Mutating a nanobody against a DUF3293 domain-containing protein

The starting design is a 119-residue nanobody that sits mainly against the C-terminal stretch of a DUF3293 domain-containing protein from an Opitutae bacterium. Every structure and outcome here reflects a computational prediction, not a laboratory measurement.

Target: MNREYFKTIFLIPKIPEFWPVEFAIITANNPMDVKLPDQENDLRNQKLFDKIRDKVFLNIVGSSPDRSHQEHSFALTCSIQEAIQIGEEFEQRAVFYVREGMLKLIECSSSKSQEMGSFEDRLLLG

Starting nanobody: EVQLLESGGGLVQPGGSLRLSCAASGRTSSIRGMAWFRQAPGKERELVSEIILSGSTNYADSVKGRFTISRDNSKNTLYLQMNSLKPEDTAVYYCNAQAVVRLRVYEYWGQGTLVTVSS

Predicted starting complex, target first:
């Protein structure tokens, strides 16, 4: 698993009125960690949006700590199993999951998870 | 509530240095990120530098290599060391803090401190 996943911070464009109790953070950007041009990533995220448009979700950005690498993502109310299925469909090596304020990284191919501590510690305005 | 108070601004010649300070008080344990912004007359406010909870830093391209952000958690104070100052660095500099409480992000601003770089 790429060590950069464990440094991820989360940027929100505006303060939400409320958060889901449990949610996944999923992007369609950069399948299998292969960097694509912005246009291709936007198209991939449009397909992800189309898949989840009727579900409860928020816009969120997964970002490197220095903000030099950012991936538009969705904080989506779903089960861990559903998160893994969506991650696999969009060729993601991993997805993030938040439950009771605790963040974990879930590898889609194995379903193995690793704890990443408090989600709030990584949350900032974009 | 978090309150931010900037100090250290003033008039300096090109090539000079200044150190800005921002004292944070109140509910400082909830702070997850702090930053310096600046606003020159007639321009939009822009990010100068930030430091997040992990200690990671970010700088605007225009200040990289000249400015250094740091934080002293024991004093709840944010610093900006500004070296090799240029006239285009003239602006009001604002301290910014983002606090997170139960997944809500709260943003706080200081009143600003004026930095003038002129011959």
């Amino acid at each position: 698993m790429n060590r950069e996943y464990f440094k991820t911070i989360f940027l929100i464009p505006k303060i939400p009125e409320f958060w889901p109790v449990e949610f996944a953070i999923i992007t369609a950007n950069n399948p299998m960690d292969v960097k694509l041009p912005d246009q291709e990533n936007d198209l991939r995220n449009q397909k992800l949006f189309d898949k989840i448009r009727d579900k409860v979700f928020l816009n969120i950005v997964g970002s490197s700590p220095d903000r030099s690498h950012q991936e538009h993502s969705f904080a989506l109310t779903c089960s861990i199993q559903e998160a893994i299925q969506i991650g696999e469909e969009f060729e993601q090596r991993a997805v993030f999951y938040v439950r009771e304020g605790m963040l974990k990284l879930i590898e889609c191919s194995s379903s193995k998870s690793q704890e990443m501590g408090s989600f709030e510690d990584r949350l900032l305005l974009g | 509530e978090v309150q931010l108070l900037e100090s250290g601004g003033g008039l300096v010649q090109p090539g000079g240095s200044l150190r800005l300070s921002c004292a944070a008080s109140g509910r400082t344990s909830s702070i997850r990120g702090m930053a310096w912004f600046r606003q020159a007359p007639g321009k939009e406010r822009e990010l100068v530098s930030e430091i997040i909870l992990s200690g990671s830093t970010n700088y605007a391209d225009s200040v990289k290599g000249r400015f250094t952000i740091s934080r002293d958690n024991s004093k709840n104070t944010l610093y900006l060391q500004m070296n090799s100052l240029k006239p285009e660095d003239t602006a009001v500099y604002y301290c910014n803090a983002q606090a997170v409480v139960r997944l809500r992000v709260y943003e706080y601003w200081g009143q600003g401190t004026l930095v003038t770089v002129s011959s």

Numbering runs sequentially along each chain, without an antibody scheme. The nanobody's CDR3 lies along the target's short F119–D121 helix and L123–L125 strand, and reaches its W19. In CDR1, R32 pairs with the target's D121, while CDR2 meets the target's P65–R67 loop. Each candidate is built on and compared with the template, the best design so far. Mutations always refer to the nanobody.

The first candidate, R32->V in CDR1, brings a large predicted loss. Arginine packs against the target's D121 and forms a salt bridge with it, whereas valine is short and uncharged, and the candidate has no reliable placement. The starting design seems to depend on a positive charge near this acidic helix.

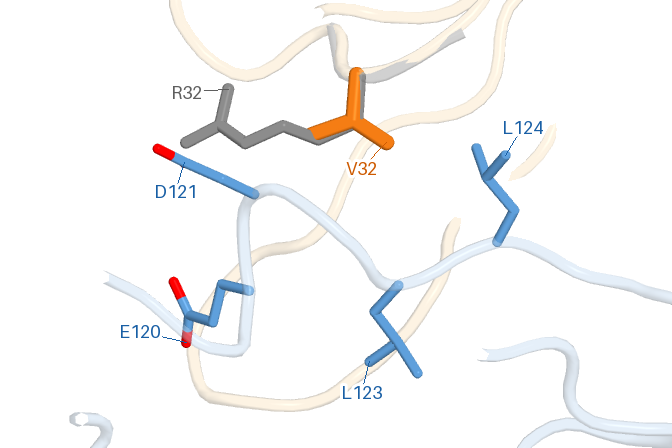
R32->V overlaid on the template's pose near target E120, D121, L123 and L124, with the old side chain gray, the new one orange and target residues blue. Throughout, dashed lines are the polar contacts of just the one model drawn; some don't hold up in repeat predictions, and the text doesn't count them.

With R32->Y/V100->Y/V101->G/L103->F, predicted affinity falls sharply. The D121 salt bridge is again given up, and larger rings replace the CDR3 side chains that pack on the target's W19, F119, E120 and L123. No dependable complex emerges, and the four mutations cannot be judged separately.

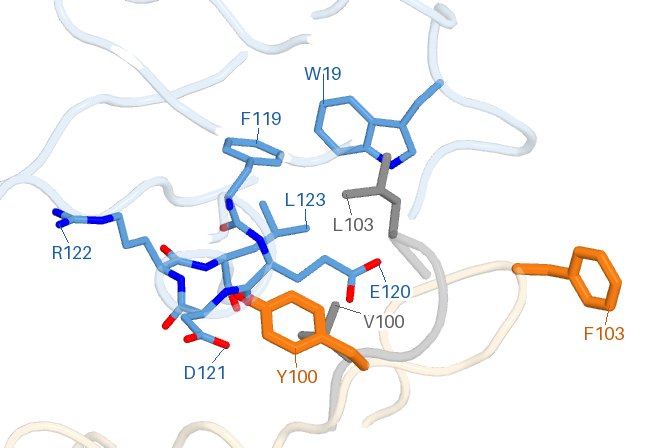
V100->Y and L103->F overlaid on the template's pose near target W19, F119, E120 and L123.

For S30->R/R32->V/G33->R/S56->W, predicted binding is stronger. Nanobody position 30, previously without a steady contact, now forms salt bridges with the target's E120 and D121, and V32 packs on D121 and L124. R33 also packs on L124, though it lies near the like-charged target R67. In CDR2, W56 covers the target's P65 and D66, which serine only grazed, and N58 gains a hydrogen bond to the P65 backbone, while I52 and Q98 lose some packing. R30 plausibly takes over the charge role of R32, which would explain why valine is now tolerated. All four mutations enter the template.

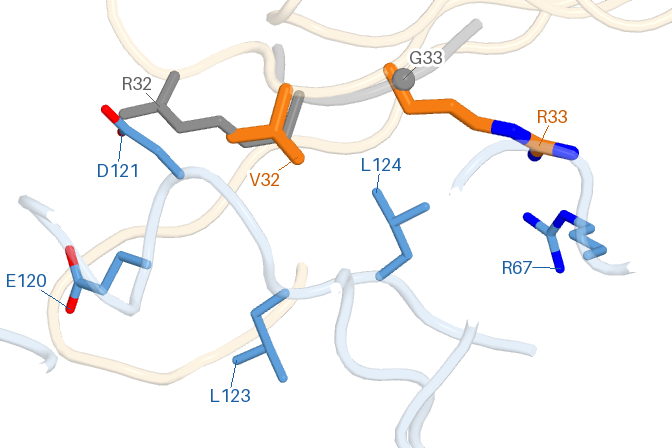
R32->V and G33->R near target R67, E120, D121 and L124.

The combination V32->M/W56->I/N58->Y/L103->N is predicted to be very harmful. It replaces both nanobody side chains that lie on the target's P65 and D66, and puts a polar amide where leucine meets the target's W19 and F119. The resulting pose is too uncertain to show which matters most.

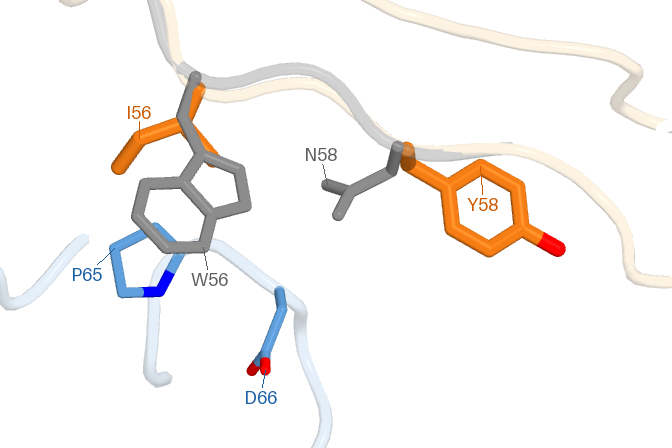
W56->I and N58->Y overlaid on the template's pose beside target P65 and D66.

Q98->L, a single mutation in CDR3, makes predicted binding much weaker. Glutamine packs on the target's L125 and hydrogen-bonds to its backbone. Leucine might seem a natural neighbor for another leucine, but its side chain cannot make that bond, and the nanobody finds no settled position. The strand's backbone appears to need a polar partner here.

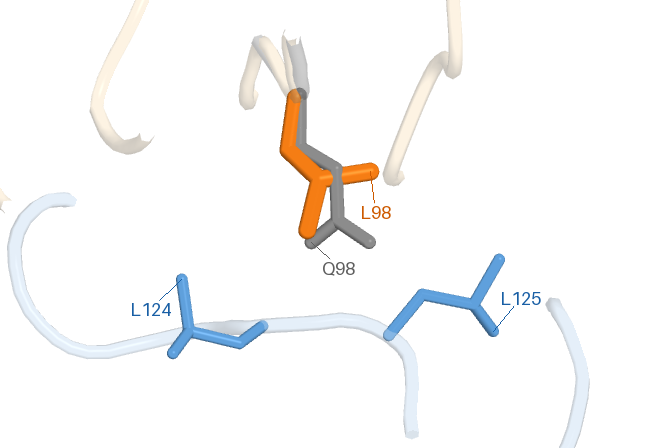
Q98->L overlaid on the template's pose beside target L124 and L125.

Predicted affinity falls with R102->Y in CDR3. Both residues hydrogen-bond to the target's E120 through their own backbone, so the contacts do not explain the difference.

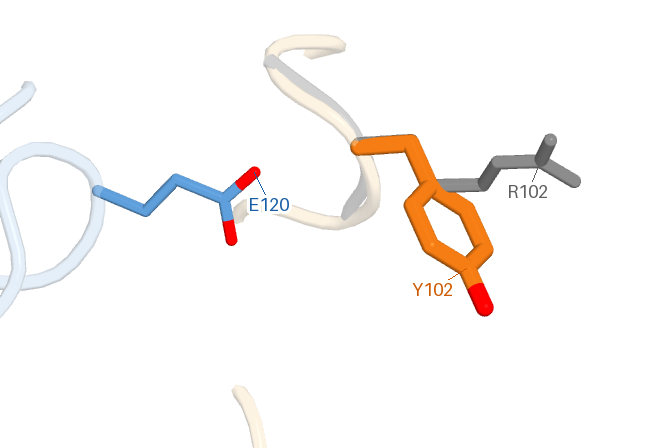
R102->Y beside target E120.

Q98->V/R102->Y/V105->W/E107->V gives a large predicted loss and no credible pose. It repeats the tyrosine just tested, again removes the glutamine bonded to the target's L125, and puts a bulky ring where valine packs on its L123. Any of these could contribute.

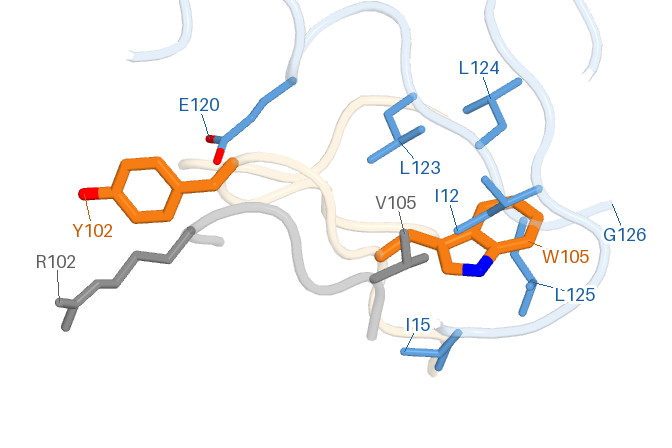
V105->W and R102->Y overlaid on the template's pose near target I15, E120, L123 and L125.

Next is L53->I/Q98->N/L103->N/E107->D, for which predicted binding is far weaker. Asparagine keeps an amide at nanobody position 98 but may be too short to reach the target's L125 backbone, and at 103 it is a poor chemical match for the target's aromatic rings. With the placement unresolved, both explanations remain tentative.

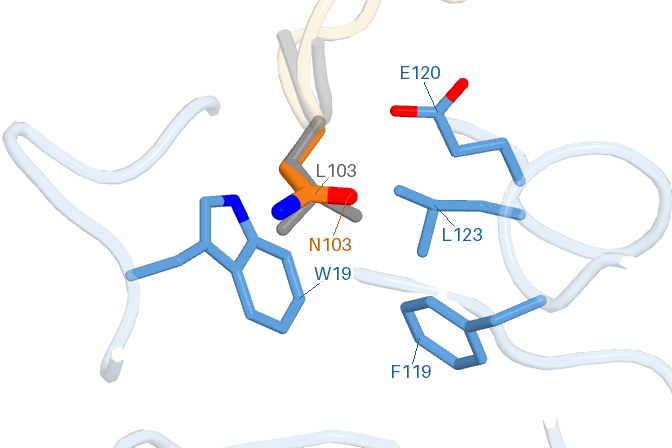
L103->N overlaid on the template's pose near target W19, F119, E120 and L123.

In CDR2, I52->V/L53->F lowers predicted affinity steeply. In the template, I52 only brushes the target's I9, P65 and L124, while L53 packs on its D121. A phenyl ring may fit poorly against that helix, but the candidate has no trustworthy pose, and the shortened neighbor could share the blame.

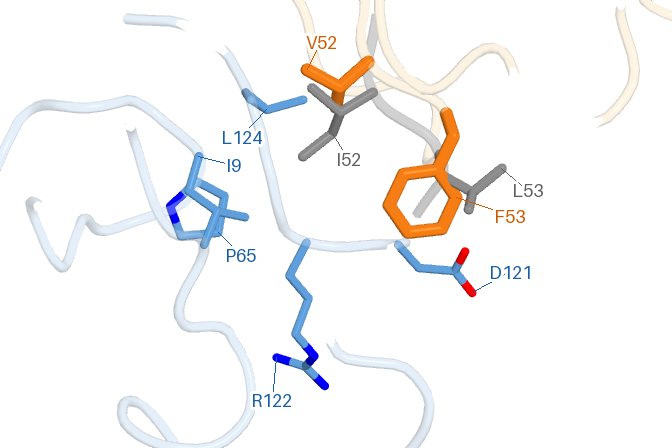
L53->F and I52->V near target I9, P65, D121 and L124.

V100->N in CDR3 is predicted to be helpful. Valine only packs on the target's E120 and L123, whereas asparagine hydrogen-bonds to the backbone of both and still packs on E120. The nanobody's Q98 also gains a bond to the L123 backbone and packs on L124, although W56 loses its packing on D66 and V105 on L123. A small amide seems well suited to the backbone groups where the helix gives way to the strand. N100 joins the template.

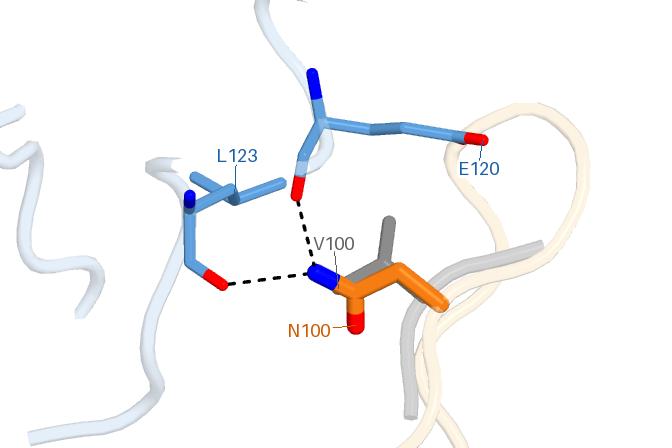
V100->N beside target E120 and L123.

The charge reversal E50->K in CDR2 produces a large predicted loss. Glutamate forms a salt bridge with the target's R67, which lysine would repel. The nanobody shifts to a different pose, with K50 pairing with the target's D42 and hydrogen-bonding to its H72. The original charge pair probably helps set the orientation.

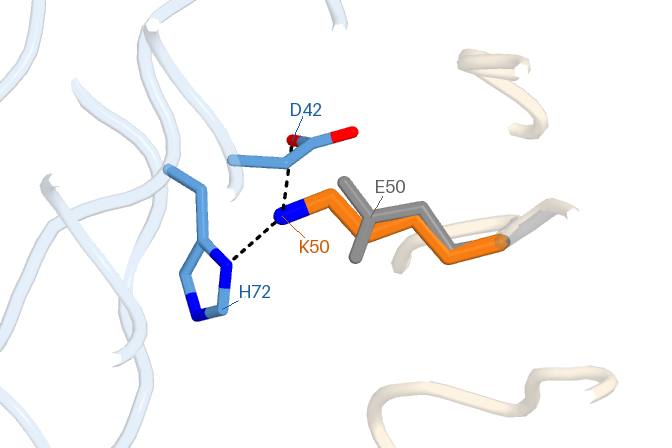
E50->K near target D42 and H72, with the template overlaid on the new pose.

Under L53->H/N58->D/L103->I/E107->K, predicted affinity drops far below the template's, and the docking becomes uncertain. Aspartate puts a negative charge beside the target's D66, and isoleucine reshapes the side chain that meets its W19 and F119. Both are plausible causes, though neither is tested alone.

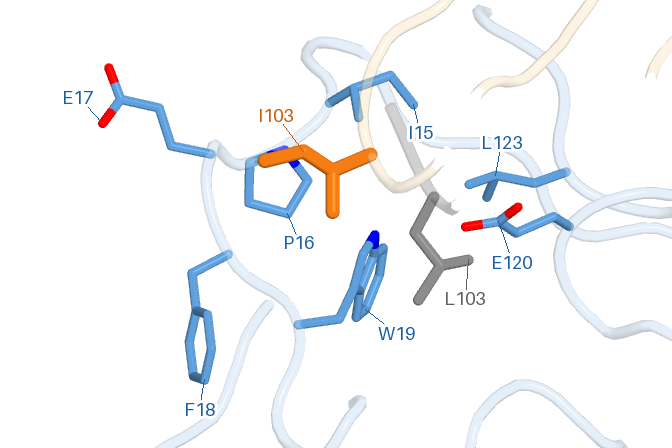
L103->I near target I15, W19, E120 and L123.

The CDR3 pair R102->N/E107->Q yields a predicted gain. N102 keeps the main-chain hydrogen bond to the target's E120, and Q107, like the glutamate before it, scarcely reaches the target's L125. Elsewhere, V32 loses its packing on L124. These contacts offer no clear reason for the gain, although position 102 evidently needs no positive charge. Both mutations are carried forward.

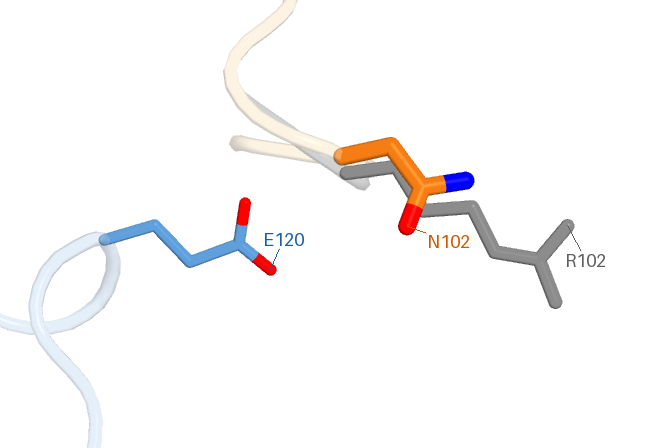
R102->N beside target E120.

Predicted binding becomes much weaker with W56->G/N100->V. Glycine leaves the target's P65 largely uncovered, and valine trades the hydrogen bonds to its E120 and L123 backbone for packing alone. The nanobody's N58 and Q98 also lose their bonds to P65 and L123, respectively, and renewed packing by I52 does not compensate. This fits the earlier benefit of N100, though the missing tryptophan may matter too.

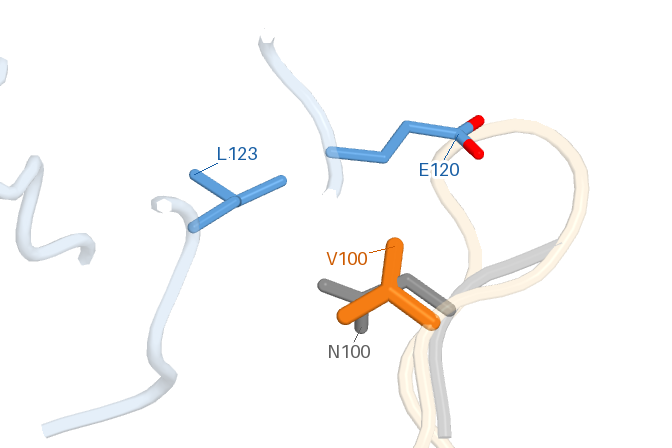
N100->V beside target E120 and L123.

L103->F/V105->S in CDR3 is predicted to be strongly harmful. Phenylalanine keeps leucine's contacts and also reaches the target's F23 and G101, while serine retains valine's contact with its I15 and adds L125. V32 and Q98 gain packing too, and N100 stops packing on E120. The contacts do not account for so large a drop, a reminder that touching more of the target need not mean fitting it better.

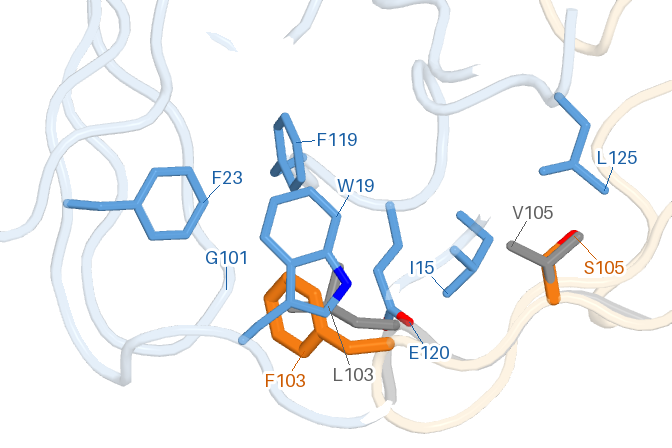
L103->F and V105->S near target I15, W19, F23, G101, F119, E120 and L125.

The best design overall carries S30->R/R32->V/G33->R/S56->W/V100->N/R102->N/E107->Q. Its interface is modelled with confidence, and its predicted binding is much stronger than that of the starting design.

Final nanobody: EVQLLESGGGLVQPGGSLRLSCAASGRTSRIVRMAWFRQAPGKERELVSEIILSGWTNYADSVKGRFTISRDNSKNTLYLQMNSLKPEDTAVYYCNAQANVNLRVYQYWGQGTLVTVSS

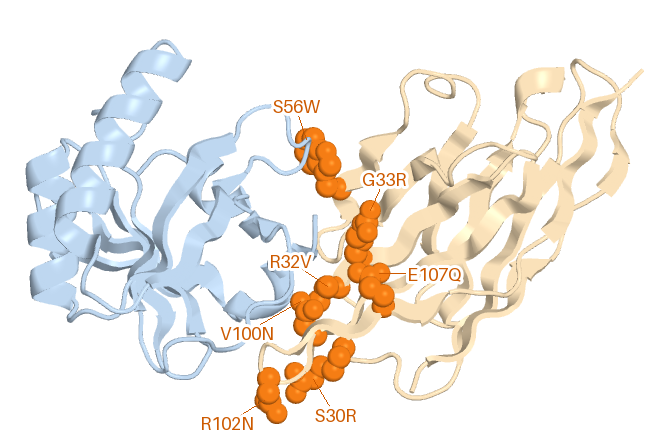
The final complex, with the target pale blue, the nanobody pale orange and side chains that differ from the start as orange spheres.

Against this target, the predictions favor a nanobody with complementary charges at two sites: a CDR1 arginine near the target's E120 and D121, here R30, and an acidic E50 facing its R67. They also favor amides at nanobody positions 98 and 100, glutamine and asparagine respectively, bonding to the target's backbone at E120, L123 and L125. Single mutations support these choices most directly.

With less certainty, because these positions change only in groups, the predictions favor keeping nanobody L103 against the target's W19 and F119, L53 against D121, and W56 and N58 on the P65 loop. They argue against leaving the acidic helix without a positive partner, reversing the charge at 50, placing tyrosine at 102, or using hydrophobic side chains at 98 and 100, where the target offers backbone hydrogen bonds.